The target is a pollen Ole e 1 allergen and extensin family protein from Oleeae, possibly a single domain of it.

Target sequence: MATSIADAQILGLNVTLNLNGTVNCTLNSTIGGPPFPNATVQLQCPPGINITTAITNSLGQFNLNVSVPRILPSLLNCSLVVLTPLANCNASLPPVGRLVSGPLAVVRVDIINNTITIFLRLLGLFFNAEIGSG

Starting nanobody, numbered sequentially along the chain: QVQLQESGGGSVQAGGSLRLSCVASGSTSSILEMDWYRQAPGKQRELVAGIIKGGGTDYGDFVKGRFTISRDNAKNTVYLQMDSLKPEDTAVYYCAATALTSPNRLDQYWGHGTQVTVSS

Structure prediction before any mutation:
Amino acid sequence: MATSIADAQILGLNVTLNLNGTVNCTLNSTIGGPPFPNATVQLQCPPGINITTAITNSLGQFNLNVSVPRILPSLLNCSLVVLTPLANCNASLPPVGRLVSGPLAVVRVDIINNTITIFLRLLGLFFNAEIGSG
Amino acid sequence: QVQLQESGGGSVQAGGSLRLSCVASGSTSSILEMDWYRQAPGKQRELVAGIIKGGGTDYGDFVKGRFTISRDNAKNTVYLQMDSLKPEDTAVYYCAATALTSPNRLDQYWGHGTQVTVSS
Repeated sequence: MATSIADAQILGLNVTLNLNGTVNCTLNSTIGGPPFPNATVQLQCPPGINITTAITNSLGQFNLNVSVPRILPSLLNCSLVVLTPLANCNASLPPVGRLVSGPLAVVRVDIINNTITIFLRLLGLFFNAEIGSG
Repeated sequence: QVQLQESGGGSVQAGGSLRLSCVASGSTSSILEMDWYRQAPGKQRELVAGIIKGGGTDYGDFVKGRFTISRDNAKNTVYLQMDSLKPEDTAVYYCAATALTSPNRLDQYWGHGTQVTVSS
């Protein structure tokens, strides 16, 4: 199954990060646009440190739900990166570079049955030509 | 703001026991996790144990069942019971708390540390 987080300890403190969001096929999420389906999104906390990935559905929607070893302040320095190039959903959009979020917001913290869940919210995605392997 | 004060450190011979205490004051209702870390001279600070508000605990691999973290919510106090102490446990032990100080801000607070010395 998914093993993208080598440092995660599922049996540790029962701490979970949750992020639901939508990716559109656009350079700037504030403009709107059609869905970006079948895109790989990656949660990074802090930026550059890969935590987990998910794949968007036909409506561009994704859910990330991942166990982390502890509550660290770096968990508020998370960002989302769309690894799949925009050209995959619209050939007129750049084939290199990635959509990236700014800092994700914490909108809720639940403490239920020895589990702390930190709910994150995606505030926006913006194209960055300098990010990516290309 | 959260303030942390450790106590209970000292010197013991190998095989002995110590119990560390960490008392939290200030905005204690915002604390989500309290941890014990240690740092020996010339080494990086490392996690010893942690406990979250819901009761879950975790330990560093080197602990191997020798230490137990617990808390007394009424006293805003977290304890570290250290048994079967070894000379390599010699370090300054720090209490840390991670708190949600505003809707979008986690802050980490540290105590001043308490020395634990284990002689052979």

All structures and binding effects described here are computed, and none has been measured.

## Round 1

What does G54S/D58E/T98I do to the starting binder? Computed binding goes down, and no reliable pose emerges. Originally, binder G54 grazes target I111 and N114, binder D58 rests on target G12 and L13, and binder T98 hydrogen-bonds to target I71's backbone. Isoleucine lacks threonine's hydroxyl, one possible cost.

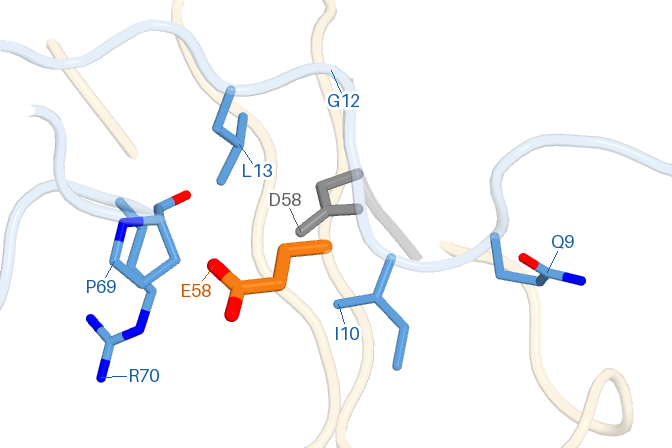
D58E near target G12, L13 and R70, with the old side chain gray, the new one orange and target residues blue. Each close-up shows one of several predicted models, with close polar atoms joined by dashes; the text follows the consensus of the predictions, so the two can differ.

## Round 2

How does G55E/L100F/R105I compare? It scores below the starting design. Binder G55 and L100 only brush target N114 and V109, respectively, and binder R105 has no consistent partner. With the variant's pose uncertain, these sparse contacts don't explain the drop.

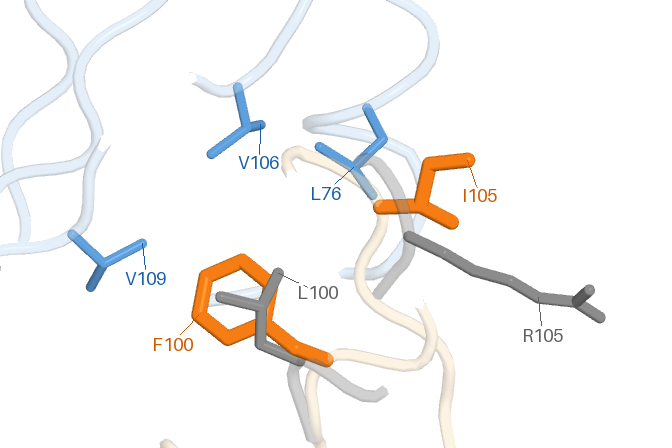
L100F/R105I overlaid on the earlier pose, with target L76, V106 and V109.

## Round 3

What about E33I/D35Y/T98Y? The predicted effect is negative, with no dependable pose. In CDR1, binder E33 and D35 both form salt bridges with target R70, and E33, like binder T98, hydrogen-bonds to target I71's backbone. Removing both negative charges probably leaves the arginine poorly matched.

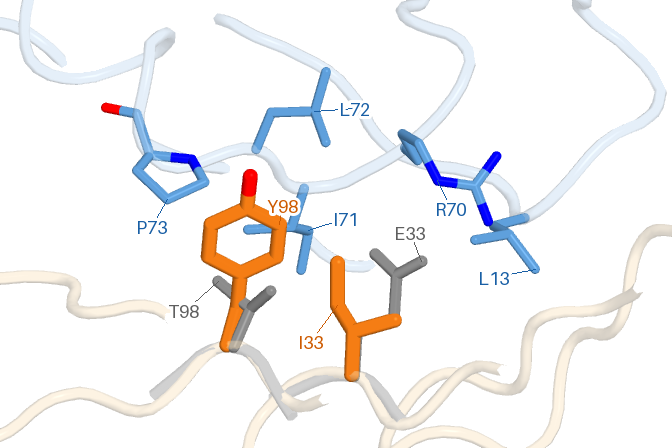
E33I/T98Y overlaid on the earlier pose, with target L13, R70 and I71.

## Round 4

Where does T28I/I52L/N104T take us? Computed binding goes up sharply, making this the current lead. The pose shifts, and CDR2 residue 52 keeps target V15 and I116 while trading L13 for N14. Leucine branches farther from the backbone than isoleucine and may fit this hydrophobic patch better.

Binder T104 stays against target A105 and forms a backbone-to-backbone hydrogen bond with target V106, which binder L100 now also contacts. Binder position 28 has no stable contact either way. This round alone cannot divide the credit.

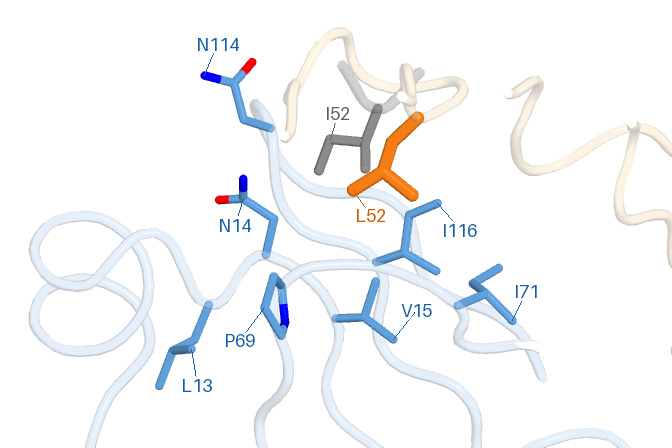
I52L among target L13, N14, V15 and I116.

## Round 5

What follows from L52D/G56H/T98I? The variant scores far below the current lead and has no trustworthy pose. Binder L52 lay against target V15 and I116, where a charged aspartate is likely costly. Binder G56 skimmed target N14 and N114, and binder T98 contacted target I71, so those substitutions could contribute too.

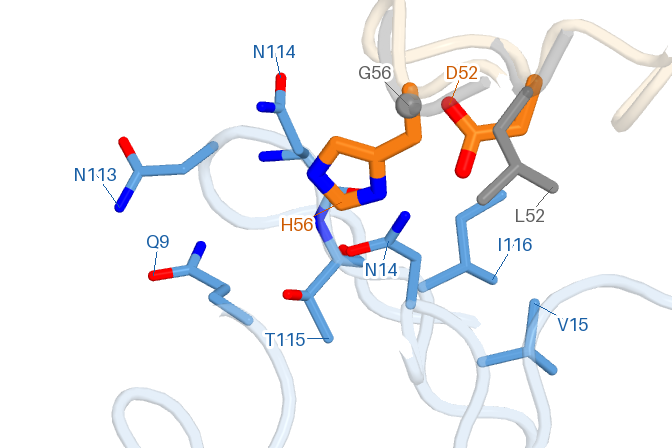
L52D/G56H overlaid on the earlier pose, with target N14, V15, N114 and I116.

## Round 6

And E33T/G54N/L106V? Computed binding goes down steeply, and placement becomes uncertain. Binder G54 had little contact to lose. Threonine, however, cannot replace binder E33's salt bridge with target R70, and valine may be too short to reach target L76 and V106 as binder L106 did.

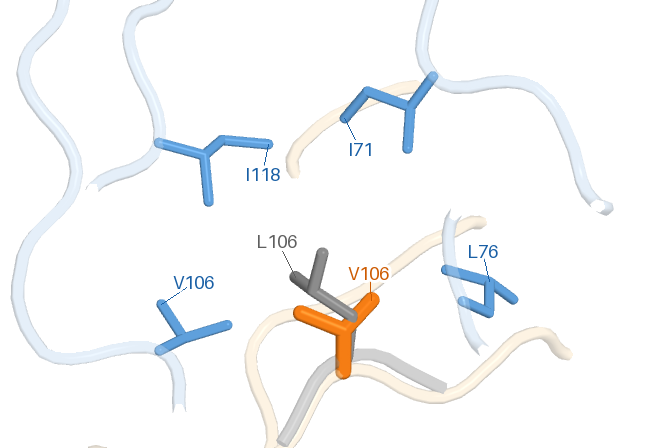
Binder L106V overlaid on the earlier pose, with target I71, L76 and V106.

## Round 7

What happens with G54S/D58G? The predicted effect is strongly positive, and both substitutions join the current lead. Where glycine made glancing contact, binder S54 now sits against target I111, N114 and T115, hydrogen-bonding to the backbone of the latter two. A small hydroxyl side chain plausibly suits those exposed backbone groups.

Binder residue 58 gives up target P69 and merely brushes L11 and L13. The pose shifts, bringing binder L52 onto target L13 and I71. G54S also appeared in round 1, so its value may depend on the accompanying residues.

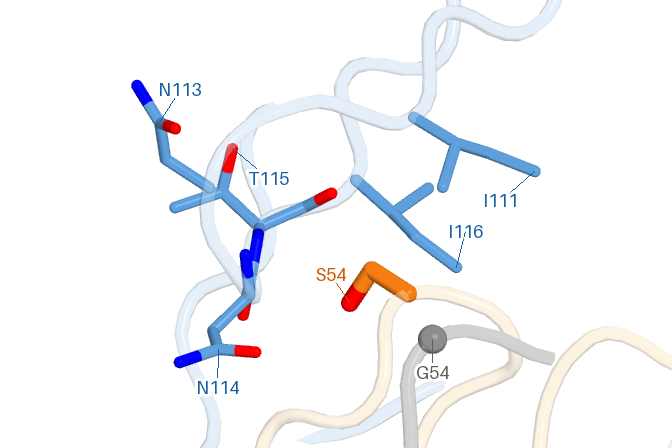
G54S beside target I111, N114 and T115.

## Round 8

How does L52A/G58E/T98I fare? The predicted effect is strongly negative, and no pose is reliable. Alanine probably cannot fill binder L52's space among target L13, V15, I71 and I116. Glutamate adds bulk and charge near target L11, while isoleucine lacks the hydroxyl binder T98 can offer target I71's backbone.

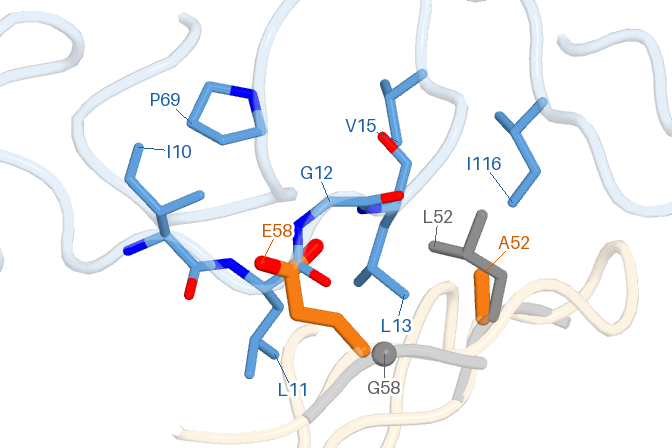
L52A/G58E overlaid on the earlier pose, with target L11, L13, V15 and I116.

## Round 9

What should we expect of G50N/T57S/L100R? It scores well below the current lead, without a credible pose. Binder G50 and T57 only graze target L13, but binder L100 nestles against target V106. Arginine's charge may suit that nonpolar neighbor poorly.

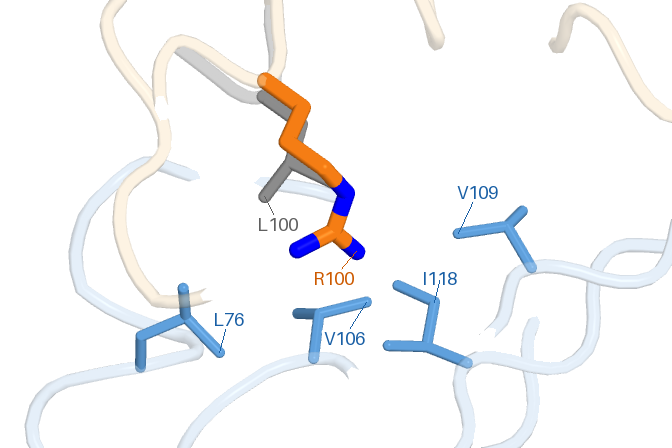
L100R overlaid on the earlier pose, with target L76, V106 and V109.

## Round 10

Which way does L32V/G55Y/T57G move the prediction? Computed binding goes down a long way, leaving the pose unresolved. Binder L32 leaned on target I71, which a shorter valine might miss. Binder G55 and T57 had only marginal contacts, which explain little.

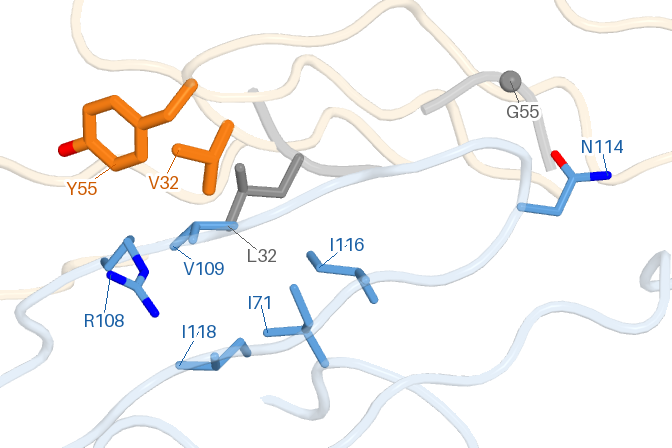
L32V/G55Y with target I71, V109 and N114.

## Round 11

What comes of E33F/L52I/Y59F? The predicted effect is negative and large. In a shifted pose, binder F33 meets target I116, giving up the R70 salt bridge and I71 hydrogen bond. Binder I52 contacts target I111 and I116 but loses L13, V15 and I71, while binder residue 59 remains peripheral. Framework Y37 and L47 also let go of target R70, suggesting that the arginine helps position the whole binder.

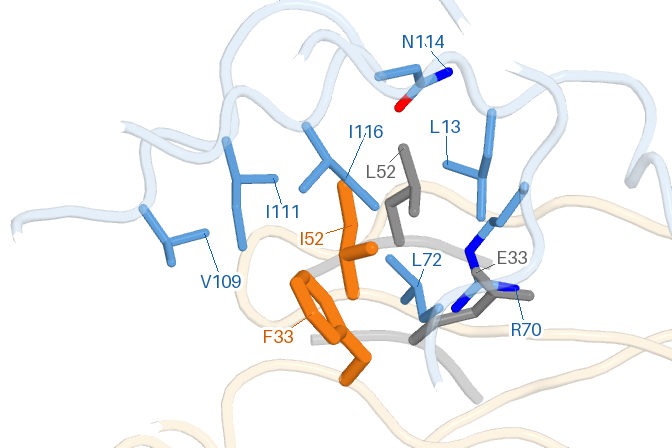
L52I/E33F with target L13, R70, I111 and I116.

## Round 12

Suppose we make L52I/S54G/G58D, restoring three starting residues? Computed binding goes down markedly, with no convincing pose. Glycine lacks the hydroxyl that binder S54 presents to target N114 and T115. This variant also differs from the round 4 design only at binder position 52, so its uncertain placement suggests that leucine itself matters there.

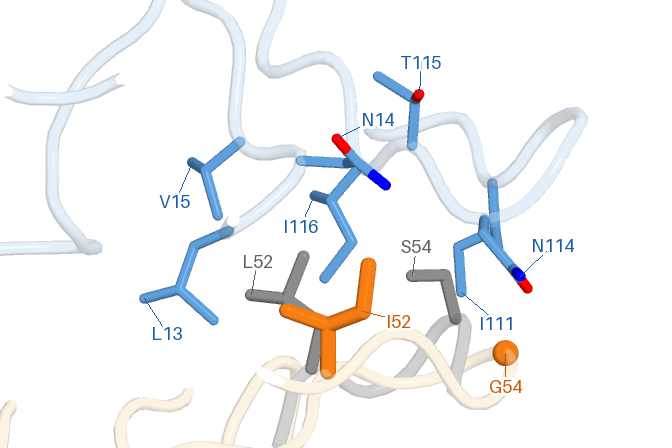
L52I/S54G with target L13, V15, N114 and T115.

## Round 13

Where does L32Y/G55N/P103I land? It scores far below the current lead and cannot be placed reliably. Tyrosine may crowd binder L32's spot on target I71, while binder G55 had scant contact. Binder P103 shares a backbone hydrogen bond with target V106, and proline's rigidity may help hold CDR3 in place.

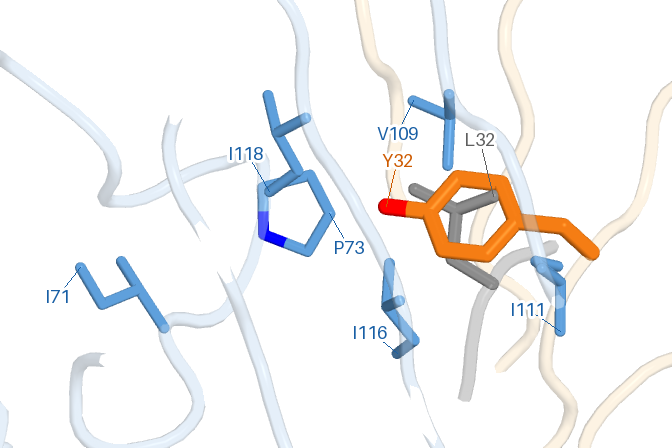
L32Y with target I71, V109 and I111.

## Round 14

What is the effect of E33V/G56A? Computed binding goes down substantially. Binder V33 only brushes target I71, losing glutamate's salt bridge and hydrogen bond. Binder A56 settles against target N114, but the pose shifts, separating binder Y37 from target R70 and binder L52 from target V15. The added nonpolar contact apparently cannot compensate.

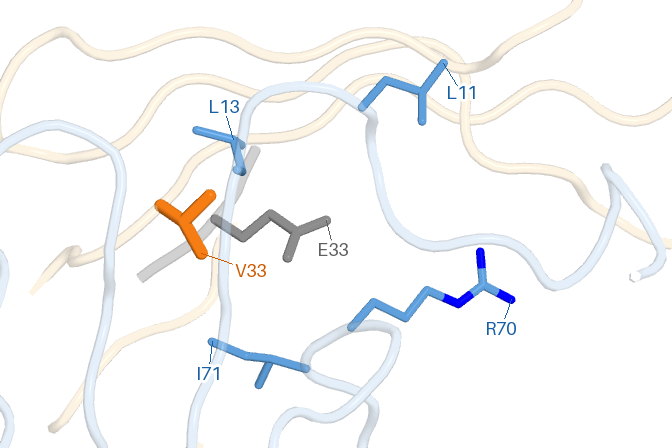
E33V with target L13, R70 and I71.

## Round 15

How about S54Q/G55Y/L106M? The predicted effect is negative. Binder Q54 keeps target I111 but loses the hydrogen bonds to N114 and T115, the likeliest cost. Binder Y55 reaches target N113, and binder M106 retains leucine's partners, target I71, P73, L75 and L76.

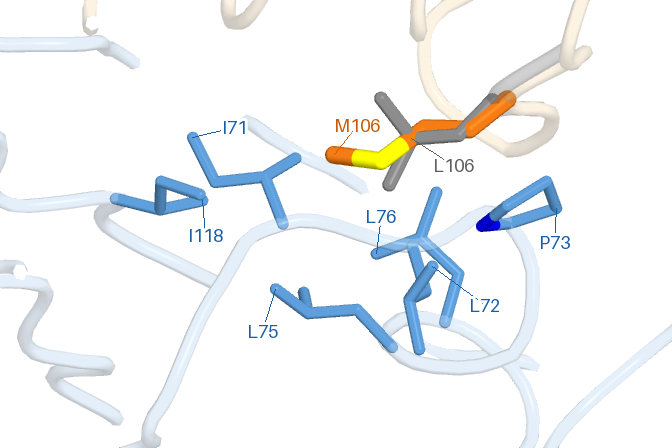
L106M among target I71, P73, L75 and L76.

## Round 16

What does E33L/G58A/T104N give? It scores far below the current lead, with no dependable pose. Leucine cannot reproduce binder E33's pairing with target R70. Binder G58 skimmed target L11 and L13, and binder T104 rested on target A105, so those substitutions may also matter.

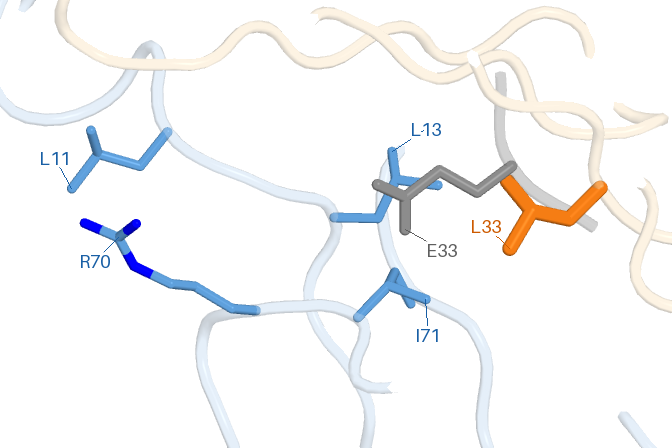
E33L with target L13, R70 and I71.

## What the target wants

The best design comes from round 7 and carries T28I/I52L/G54S/D58G/N104T. It has a confidently modelled interface, and its predicted binding is far above the starting design's.

Final sequence: QVQLQESGGGSVQAGGSLRLSCVASGSISSILEMDWYRQAPGKQRELVAGILKSGGTGYGDFVKGRFTISRDNAKNTVYLQMDSLKPEDTAVYYCAATALTSPTRLDQYWGHGTQVTVSS

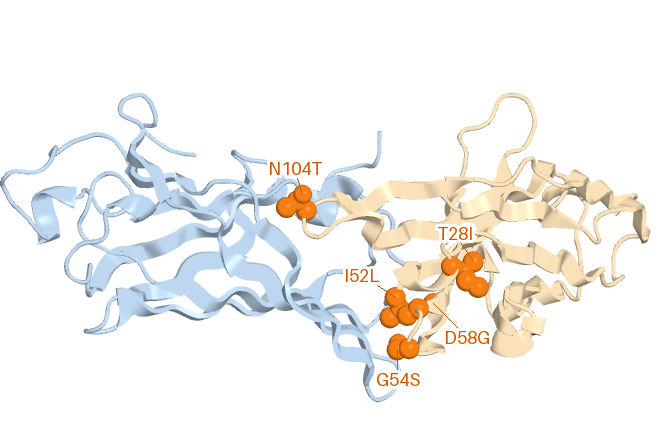
The final complex, with the target pale blue, the binder pale orange and substituted side chains as orange spheres.

The predictions favor acidic binder residues at 33 and 35, with Y37 and L47 alongside, surrounding target R70. In CDR2, they favor leucine at 52 against target L13, V15, I71 and I116, and serine at 54 against the N114 and T115 backbone, accompanied by glycine at 58.

They also favor keeping binder L32 and T98 on target I71, binder L100, P103 and T104 along target A105 and V106, and binder L106 against target P73, L75 and L76.

Most substitutions were tested only in combination, so individual blame is tentative. Still, the predictions argue against removing binder E33's charge, shrinking or charging position 52, enlarging S54, or replacing T98 with a bulkier side chain.